The target is an outer membrane beta-barrel domain-containing protein from Roseovarius, and the binder is a nanobody.

Target sequence: MLRTTLKTLTLCLGLGGATTAHAGDAYFGFDAIAALSTTDFGGFNNLGGFSNNDTPNDTISGVALRFGMRDQWTIGNRSVTPEIEFTWFDDTITSASFPGLPTPFFFYTTSVESYRLGVNLWTPFHQDELWRAELGAGAGAVHRKISTTDTVVAGRKDDTKLYGQVGMRFLRKVSANSSLSLSTIYSFTDKTSVPLDGGPSGNLSLKTNRLEIGLGYQVTLGK

Starting nanobody: QVQLVESGGGLVQAGGSLRLSCAASGNIPTPYLMGWYRQTPGSQRELVATIRLRSPLGAGNTNYVDSVKGRFTISGDNAKNTVYLQMSSLKPEDTAVYYCNLEQKDPKTGELENYWGQGTQVTVSS

Predicted complex (target, then binder):
């Protein structure tokens, strides 16, 4: 039923798109990612206001799986490639200090493991026999497993928030059905708050942005 | 499950240097954070420096309290799960008991756990 429904939808959409990509342009991709994660901290406690200007960086790694339909859509005379992305990032470990709290409570460590599922739209701005360059934007949901400690007690929070991203991707053909990819993506996630357990009452707020460099491999399916 | 062994404290003249070491042993899942804290009489324990030891991208991220920036350097050896605190241009106000700390994520609960060494005395005489 699902496969028959998908074939039917593809056929119906394909009738108007003699210039659109055919079913042989589906692809699967895998990326290894290095990311610079920047976290803005904020928050208040019941003892007074916090300084939120400790914004430590962390360099992390991730992997992405991608499935897309190359040039499936045409929007305003531009080819558009819809793509589903699932990305995992290793723990981002960052910290915040709060003036006026007793030591050791001046320093809160936060560990964030992230899982991202979303949709990207890519459009080429260069294409030749070996090279393809694309601009893209994407959005979706990010699930985070957040852990905090002030070195005395620990806390946990899982949340799911919206994310957005923009970027560029460069593809170099290396066989009849495969390419190497290099991507540069800037991603941003909605702010969240985590209760401060075991210390002064309050909330630690987080807003994380990432600059992501991906190196990957992409295979066209169904030749 | 994690044990921390500190070494390298002692007495030193103002302007001198010391190098503290902390070796971690036991089951240490990644990712984790190691660091140094210090406590003076009449004060609460304060952060000195932290380092992320397990990074697939190379050198670990470091962080320092403002009062030691430019004078102290934290470094690590991922193969040995060991961190070092190189203390230079020491001042009498650096006199404290220095504690090694390790933070790791419990794989069952996902909560951060903290382990402490017993401390090593650093005394800086004028």
């Amino acid at each position: 039923m699902l496969r028959t429904t998908l074939k039917t939808l593809t056929l119906c959409l394909g009738l108007g798109g003699a210039t659109t990509a055919h079913a042989g342009d589906a692809y699967f991709g895998f990326d290894a990612i290095a990311a610079l994660s920047t976290t803005d901290f904020g928050g208040f406690n019941n003892l007074g206001g916090f300084s939120n200007n400790d914004t430590p960086n962390d360099t992390i790694s991730g992997v992405a799986l991608r499935f897309g339909m190359r040039d499936q859509w045409t929007i305003g005379n531009r080819s558009v490639t819809p793509e589903i992305e699932f990305t995992w990032f290793d723990d981002t470990i960052t910290s915040a200090s709060f003036p006026g709290l007793p030591t050791p409570f001046f320093f809160y460590t936060t560990s964030v493991e992230s899982y991202r599922l979303g949709v990207n739209l890519w459009t080429p701005f260069h294409q030749d026999e070996l090279w393809r360059a694309e601009l893209g934007a994407g959005a979706g949901a990010v699930h985070r497993k957040i852990s905090t400690t002030d070195t005395v007690v620990a806390g946990r929070k899982d949340d799911t928030k919206l994310y957005g991203q923009v970027g560029m991707r460069f593809l170099r053909k290396v066989s009849a059905n495969s390419s190497l990819s290099l991507s540069t993506i800037y991603s941003f996630t909605d702010k969240t708050s985590v209760p401060l357990d075991g210390g002064p009452s309050g909330n630690l707020s987080l807003k994380t942005n990432r600059l992501e460099i991906g190196l990957g491999y992409q295979v066209t399916l169904g030749k | 499950q994690v044990q921390l062994v500190e070494s390298g404290g002692g007495l030193v003249q103002a302007g001198g240097s010391l190098r503290l070491s902390c070796a971690a042993s036991g089951n240490i899942p990644t990712p984790y954070l190691m660091g140094w804290y210090r406590q003076t009489p009449g004060s609460q324990r304060e952060l000195v420096a932290t380092i992320r030891l397990r990074s697939p991208l190379g050198a670990g991220n470091t962080n320092y309290v403002d009062s030691v920036k430019g004078r102290f350097t934290i470094s690590g050896d991922n193969a040995k799960n060991t961190v070092y605190l190189q203390m230079s241009s020491l001042k009498p106000e650096d006199t404290a008991v220095y504690y090694c700390n390790l933070e790791q994520k419990d794989p069952k609960t996902g909560e951060l756990e903290n382990y402490w060494g017993q401390g090593t005395q650093v005394t800086v005489s004028s």

The site lies mostly on beta strands, with a few loop residues, and mixes acidic, basic, hydroxyl-bearing and hydrophobic side chains. Every structure and ranking here is computed, so all statements about binding are predictions. Numbering runs sequentially along each chain, without an antibody scheme. Mutations are always in the binder, and each step is compared with the incumbent, the best design so far.

## Step 1: CDR1 and CDR3

Binder Leu33 grazes target Ile93 and Thr109, while Lys105 forms salt bridges with target Asp91 and Glu113. What do p.Leu33Tyr and p.Lys105Phe do?

The variant ranks far worse, with no reliable pose. Phenylalanine cannot pair with acids, a plausible cost, though the bulkier tyrosine may also contribute.

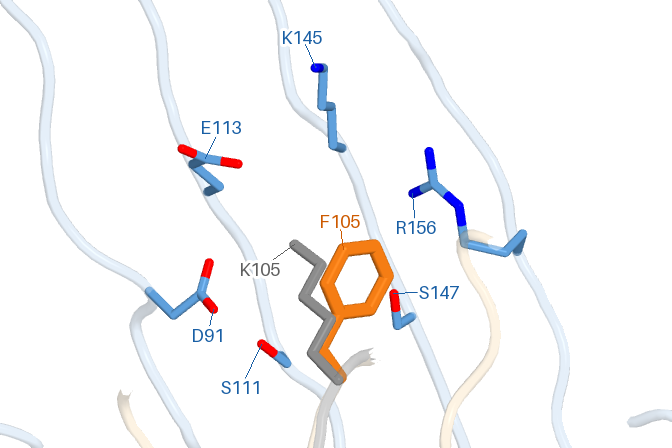
p.Lys105Phe laid onto the earlier pose near target Asp91 and Glu113, with the old side chain gray, the new orange and target residues blue. Throughout, dashed lines are the polar contacts of just the one model drawn; the text goes by what most predictions agree on, which may be fewer bonds.

## Step 2: A charge reversal

Binder Arg52 pairs with target Asp58, Ser55 brushes target Thr59, Glu111 rests on target Arg156, and Leu112 lies across target Thr109, Ser111 and Ser147 to Thr149. How do p.Arg52Glu, p.Ser55Arg, p.Glu111Tyr and p.Leu112Ile fare?

They rank far worse, and the model cannot place the binder confidently. Glu52 would face another acid, making repulsion one suspect.

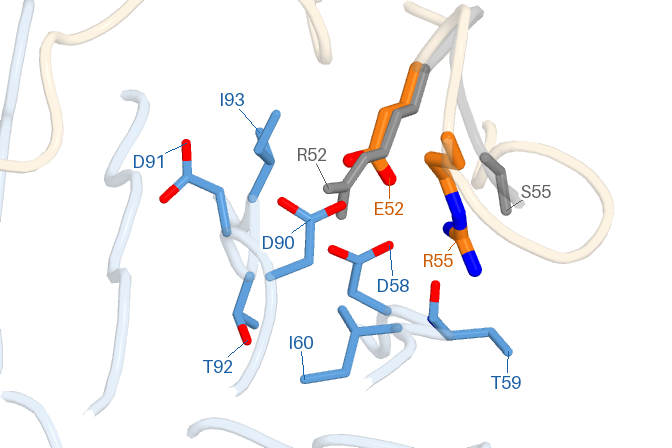
p.Arg52Glu and p.Ser55Arg laid onto the earlier pose near target Asp58 and Thr59.

## Step 3: All three loops

Binder Thr30 has no steady partner; Arg52, Lys105 and Glu111 sit as before. What about p.Thr30Arg, p.Arg52Gln, p.Lys105Arg and p.Glu111Tyr?

This design ranks better and becomes the incumbent, carrying all four forward. Arg30 forms salt bridges with target Asp90, Asp91 and Glu113. Arg105 pairs with target Asp91 and hydrogen-bonds to the Ser111 and Lys145 backbones. Gln52 gives up its salt bridge but bonds to the target's Ile93 backbone, and Tyr111 covers target Ala154 to Arg156. Better matching of the acidic patch probably helps, though no mutation is isolated.

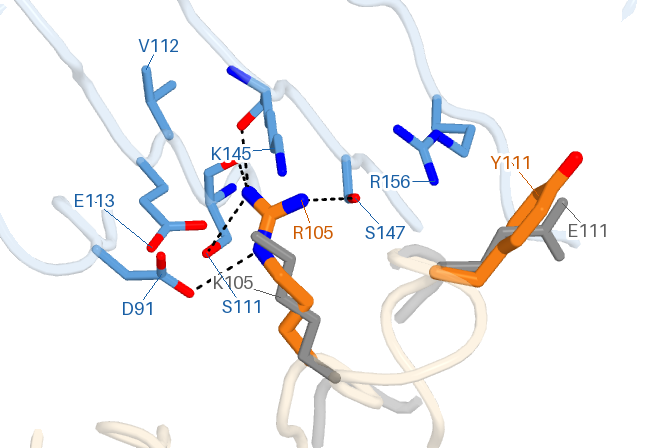
p.Lys105Arg and p.Glu111Tyr near target Asp91, Ser111, Lys145 and Arg156.

## Step 4: Around Arg105

Besides the contacts of Arg105 and Tyr111, binder Leu33 touches target Thr109 and Gly110 makes a backbone hydrogen bond to target Ser147. Where do p.Leu33Ile, p.Arg105Ser, p.Gly110Asn and p.Tyr111Met lead?

The ranking is far worse, and no trustworthy pose emerges. Serine, short and neutral, probably cannot reproduce the arginine's network.

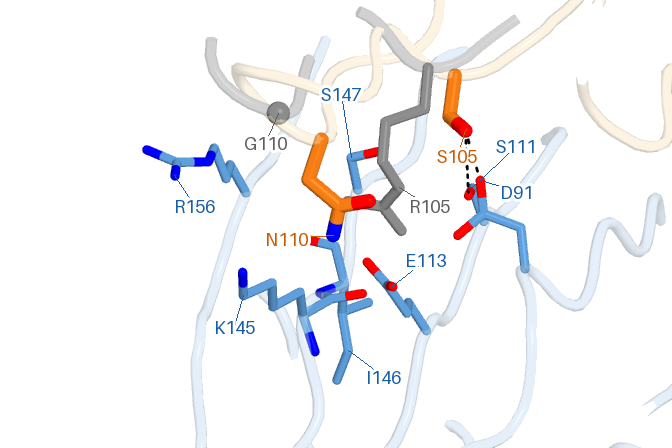
p.Arg105Ser and p.Gly110Asn near target Asp91, Lys145 and Ser147.

## Step 5: Two phenylalanines

Binder Pro31 sits against target Asp90, and Asn114 hydrogen-bonds to target Thr149. With Gly110 and Tyr111 also changing, how do p.Pro31Phe, p.Gly110Ser, p.Tyr111Phe and p.Asn114Asp compare?

They rank far worse, leaving the pose uncertain. A hydrophobic ring beside acids may fit poorly, but the other mutations cloud the cause.

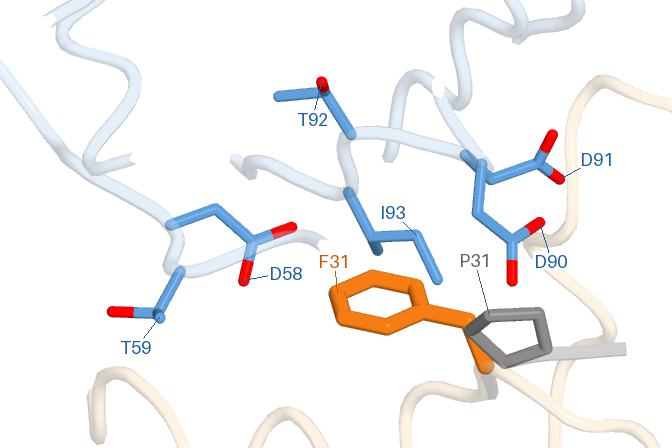
p.Pro31Phe laid onto the earlier pose near target Asp58, Asp90 and Asp91.

## Step 6: Tyrosine and glutamate

Pro31 still touches target Asp90, and the backbone of binder Thr109 bonds to target Arg156. What follows from p.Pro31Tyr and p.Thr109Glu?

Again the variant ranks far worse, without a convincing pose. Both aromatics tried at binder position 31 accompany this result, suggesting crowding, though neither comes alone.

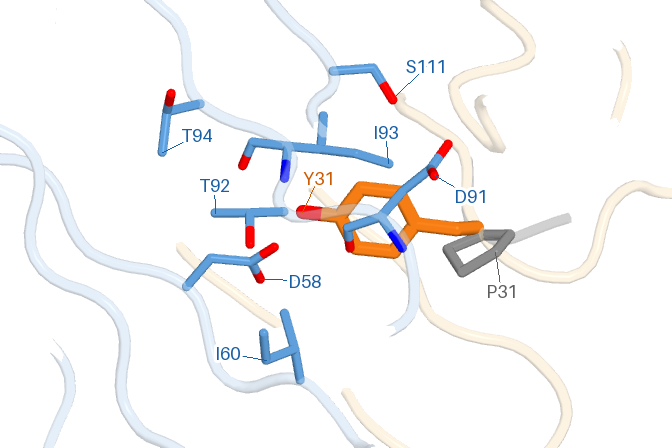
p.Pro31Tyr laid onto the earlier pose near target Asp58, Asp91 and Ile93.

## Step 7: Lysine and glutamine

Binder Glu103 hydrogen-bonds to target Thr109, and Pro31 remains beside target Asp90. What happens with p.Pro31Lys and p.Glu103Gln?

The pair ranks far better, and both enter the new incumbent. Lys31 forms a salt bridge with target Asp58, which lost its charged partner in step 3. Gln103 keeps the glutamate's contacts while shedding its charge. Both make the binder more positive, which plausibly suits the target's acids.

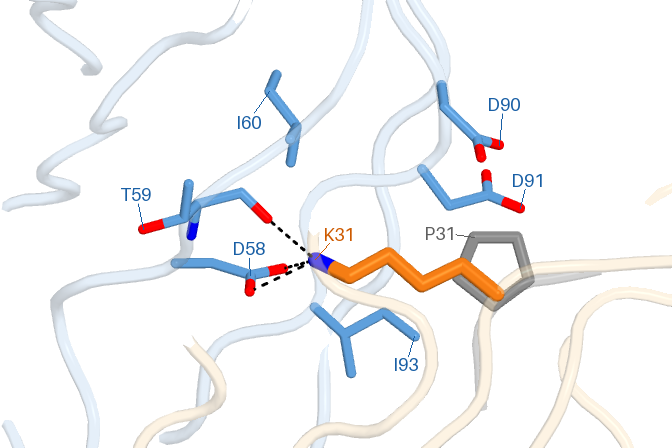
p.Pro31Lys near target Asp58, Asp90 and Asp91.

## Step 8: Two arginines

Binder Lys31 pairs with target Asp58, Ser55 skims it, Lys108 is free, and Leu112 lies on target Thr109, Ser111 and Thr149. How do p.Lys31Arg, p.Ser55Arg, p.Lys108Glu and p.Leu112Ile do?

They rank worse. Arg31 keeps the salt bridge and adds contacts, but Arg30 loses target Asp91 and Glu113, perhaps through competition between neighboring arginines. Ile112 slips off target Ser111, while Arg55 and Glu108 find no steady partner.

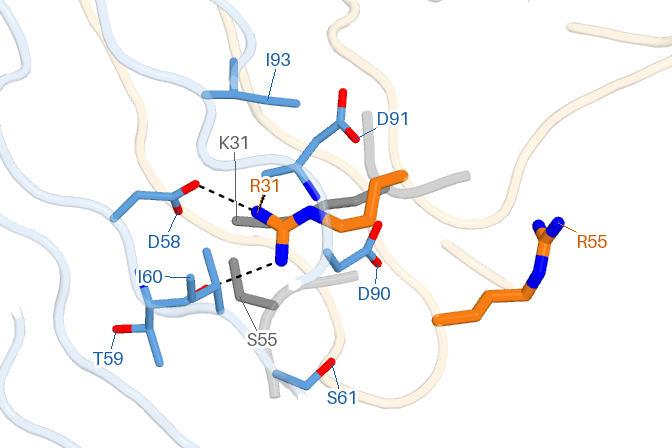
p.Lys31Arg and p.Ser55Arg near target Asp58, Thr59 and Asp91.

## Step 9: Positions 33 and 110

Binder Leu33 now rests on target Ile93, and Gly110 only grazes target Ser147 and Arg156. What comes of p.Leu33Arg and p.Gly110Ala?

The incumbent stays, as these rank worse. Arg33 hydrogen-bonds to target Thr109 and Ala110 touches target Arg156, but Gln52 loses target Asn57 and Asp58. Giving up leucine's hydrophobic pairing may outweigh the gains.

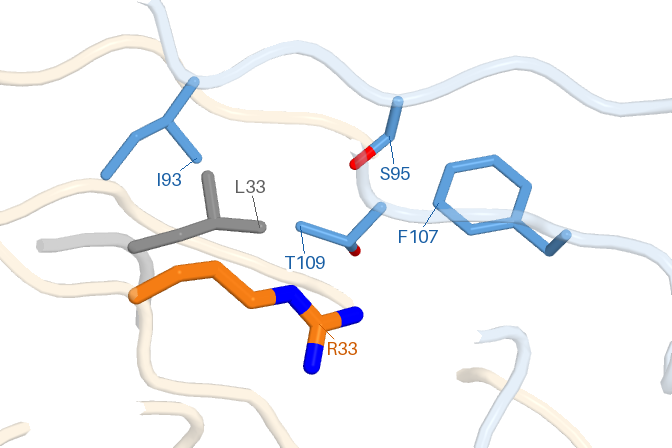
p.Leu33Arg near target Ile93 and Thr109.

## Step 10: Smaller side chains

Binder Ser55 hardly reaches the target, whereas Gln103 hydrogen-bonds to target Thr109. What is the effect of p.Ser55Gly and p.Gln103Ala?

The result ranks far worse. Neither new residue holds a contact, and Arg30 again loses target Asp91 and Glu113. The missing glutamine bond is a likely cost, though glycine may also loosen CDR2.

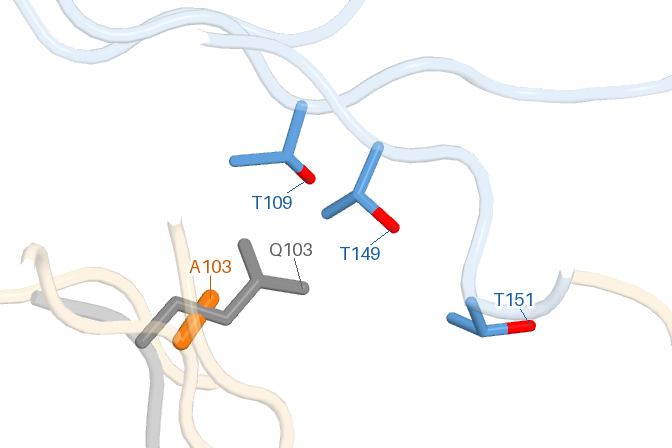
p.Gln103Ala near target Thr109, Thr149 and Thr151.

## Step 11: Proline in, proline out

Binder Leu33 meets target Ile93, Thr50 brushes target Thr55, Pro56 nestles against target Ala34, Thr59 and Ile60, and Arg105 holds its network. What about p.Leu33Pro, p.Thr50Ile, p.Pro56Ser and p.Arg105Lys?

Together they rank worse. The pose shifts, Ser56 disengages and Arg30 loses its salt bridges. Lys105 pairs with target Asp91 and Glu113 but lacks arginine's backbone bonds, so charge alone may not suffice.

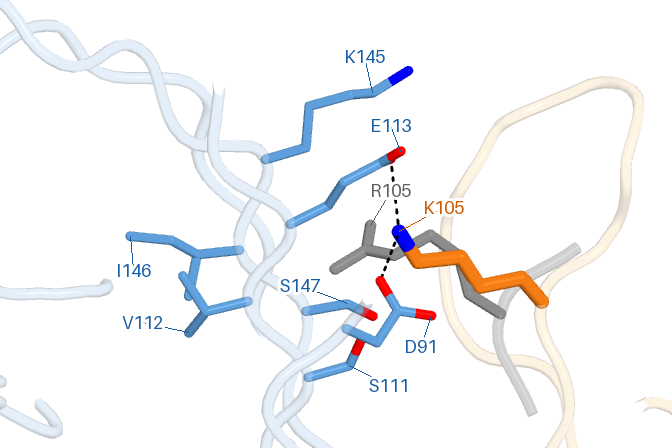
p.Arg105Lys near target Asp91, Glu113 and Lys145.

## Step 12: Two rings

Binder Lys31 and Arg105 pair with target Asp58 and Asp91, respectively. How do p.Lys31His and p.Arg105Pro compare?

Their ranking is far worse. His31 hydrogen-bonds to target Asp58, and Pro105 merely touches target Asp91. Losing both salt bridges and the arginine's hydrogen bonds probably explains the drop.

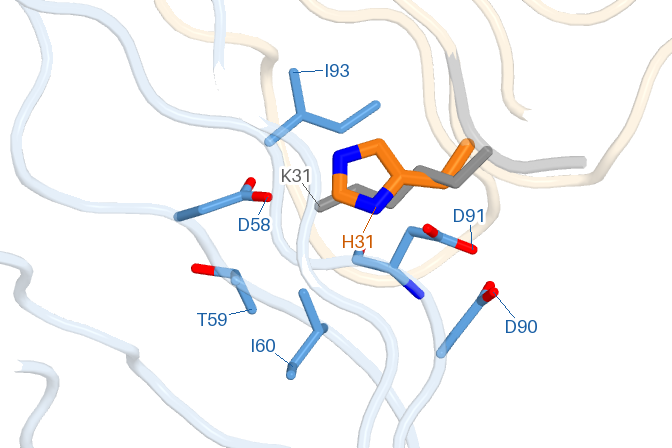
p.Lys31His near target Asp58, Asp91 and Ile93.

## Step 13: CDR2 and CDR3

Binder Pro56 and Leu112 pack against target strands, while binder Thr109 and Tyr111 both meet target Arg156. What do p.Pro56Gly, p.Thr109Val, p.Tyr111Arg and p.Leu112Ile bring?

This variant ranks far worse. In a shifted pose, Gly56 and Val109 detach, Arg111 scarcely touches the target, and Ile112 slides toward target Phe107 and Thr151. Lost packing and repulsion from target Arg156 are plausible causes.

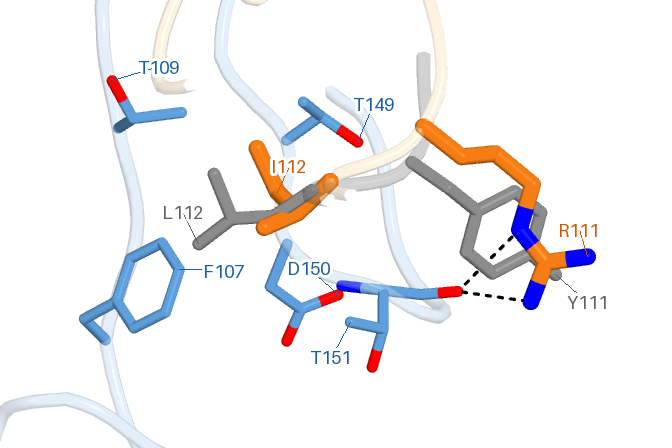
p.Leu112Ile and p.Tyr111Arg near target Phe107, Thr149 and Thr151, with the old binder laid onto the new pose.

## Step 14: The basic residues

Binder Arg30, Lys31 and Arg105 engage the target's acids, and Gly110 sits near target Ser147. Where do p.Arg30Tyr, p.Lys31Arg, p.Arg105Tyr and p.Gly110Glu land?

They rank far worse, with no dependable pose. Removing two positive charges and adding a negative one likely spoils the electrostatic match.

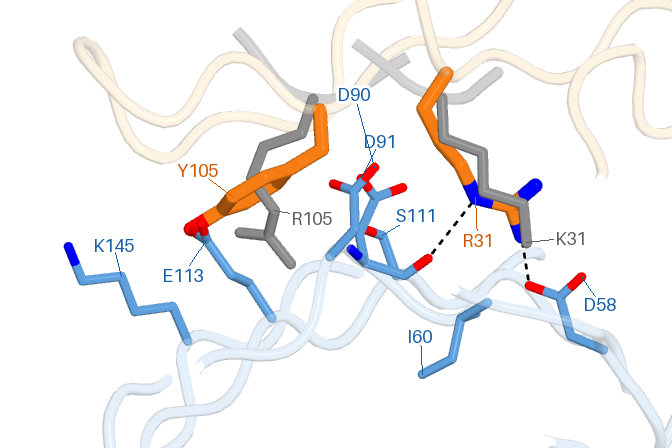
p.Arg105Tyr and p.Lys31Arg near target Asp58, Asp91 and Glu113.

## Step 15: Exchanging polarity

Binder Arg105 bonds to target Asp91, and Leu112 covers target Thr109, Ser111 and Thr149. What happens under p.Arg105Leu and p.Leu112Gln?

The design ranks far worse and cannot be placed with confidence. Leucine offers the acid no partner, and glutamine may pack less well across the strands.

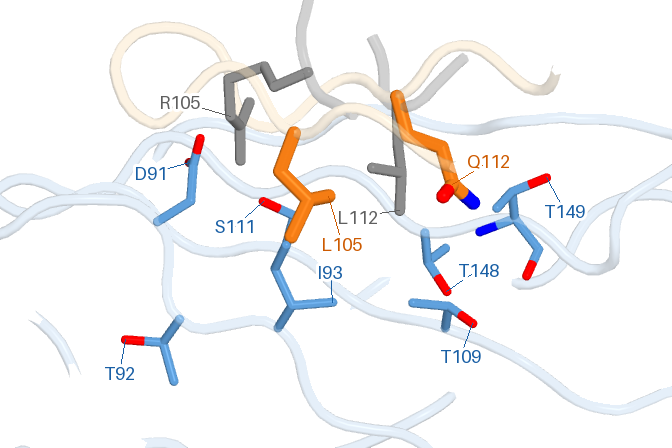
p.Leu112Gln and p.Arg105Leu laid onto the earlier pose near target Asp91, Thr109 and Thr149.

## Step 16: Alanine and serine

Binder Lys31 and Arg105 still reach target Asp58 and Asp91. How do p.Lys31Ala and p.Arg105Ser fare?

They rank far worse, yielding no clear pose. As in step 12, these two charges appear important, at least jointly.

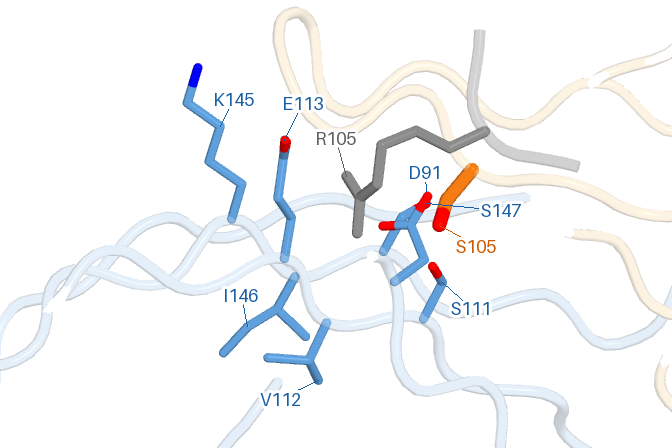
p.Arg105Ser laid onto the earlier pose near target Asp91, Ser111 and Lys145.

## What this target wants

The best design comes from step 7. It ranks far better than the start, has a confidently predicted interface, and carries p.Thr30Arg, p.Pro31Lys, p.Arg52Gln, p.Glu103Gln, p.Lys105Arg and p.Glu111Tyr.

Final sequence: QVQLVESGGGLVQAGGSLRLSCAASGNIPRKYLMGWYRQTPGSQRELVATIQLRSPLGAGNTNYVDSVKGRFTISGDNAKNTVYLQMSSLKPEDTAVYYCNLQQRDPKTGYLENYWGQGTQVTVSS

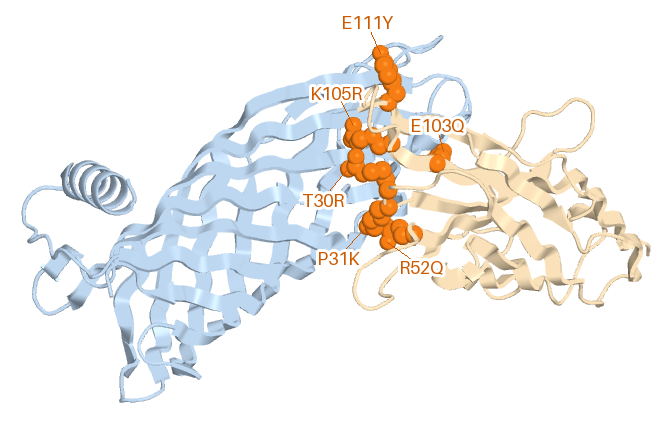
The whole final complex, target pale blue and binder pale orange, with side chains that differ from the start as orange spheres.

The predictions favor positive side chains facing the target's acids: binder Arg30 for Asp90, Asp91 and Glu113, Lys31 for Asp58, and Arg105 for Asp91 and the nearby backbone. They favor neutral hydrogen-bonding side chains at binder Gln52 and Gln103. Packing comes from binder Leu33 on target Ile93, Pro56 on target Ala34, Thr59 and Ile60, Tyr111 on target Ala154 to Arg156, and Leu112 across the strands. Binder framework residues Tyr37, Leu47 and Trp116 add contacts with target Thr151 and Phe107.

The rankings argue against neutral residues at binder position 105, aromatics at 31, an acid at 52, and trimming Pro56 or Gln103. Extra arginines or extra contacts do not guarantee a better ranking. Since every step combines mutations, each single-position preference remains an inference.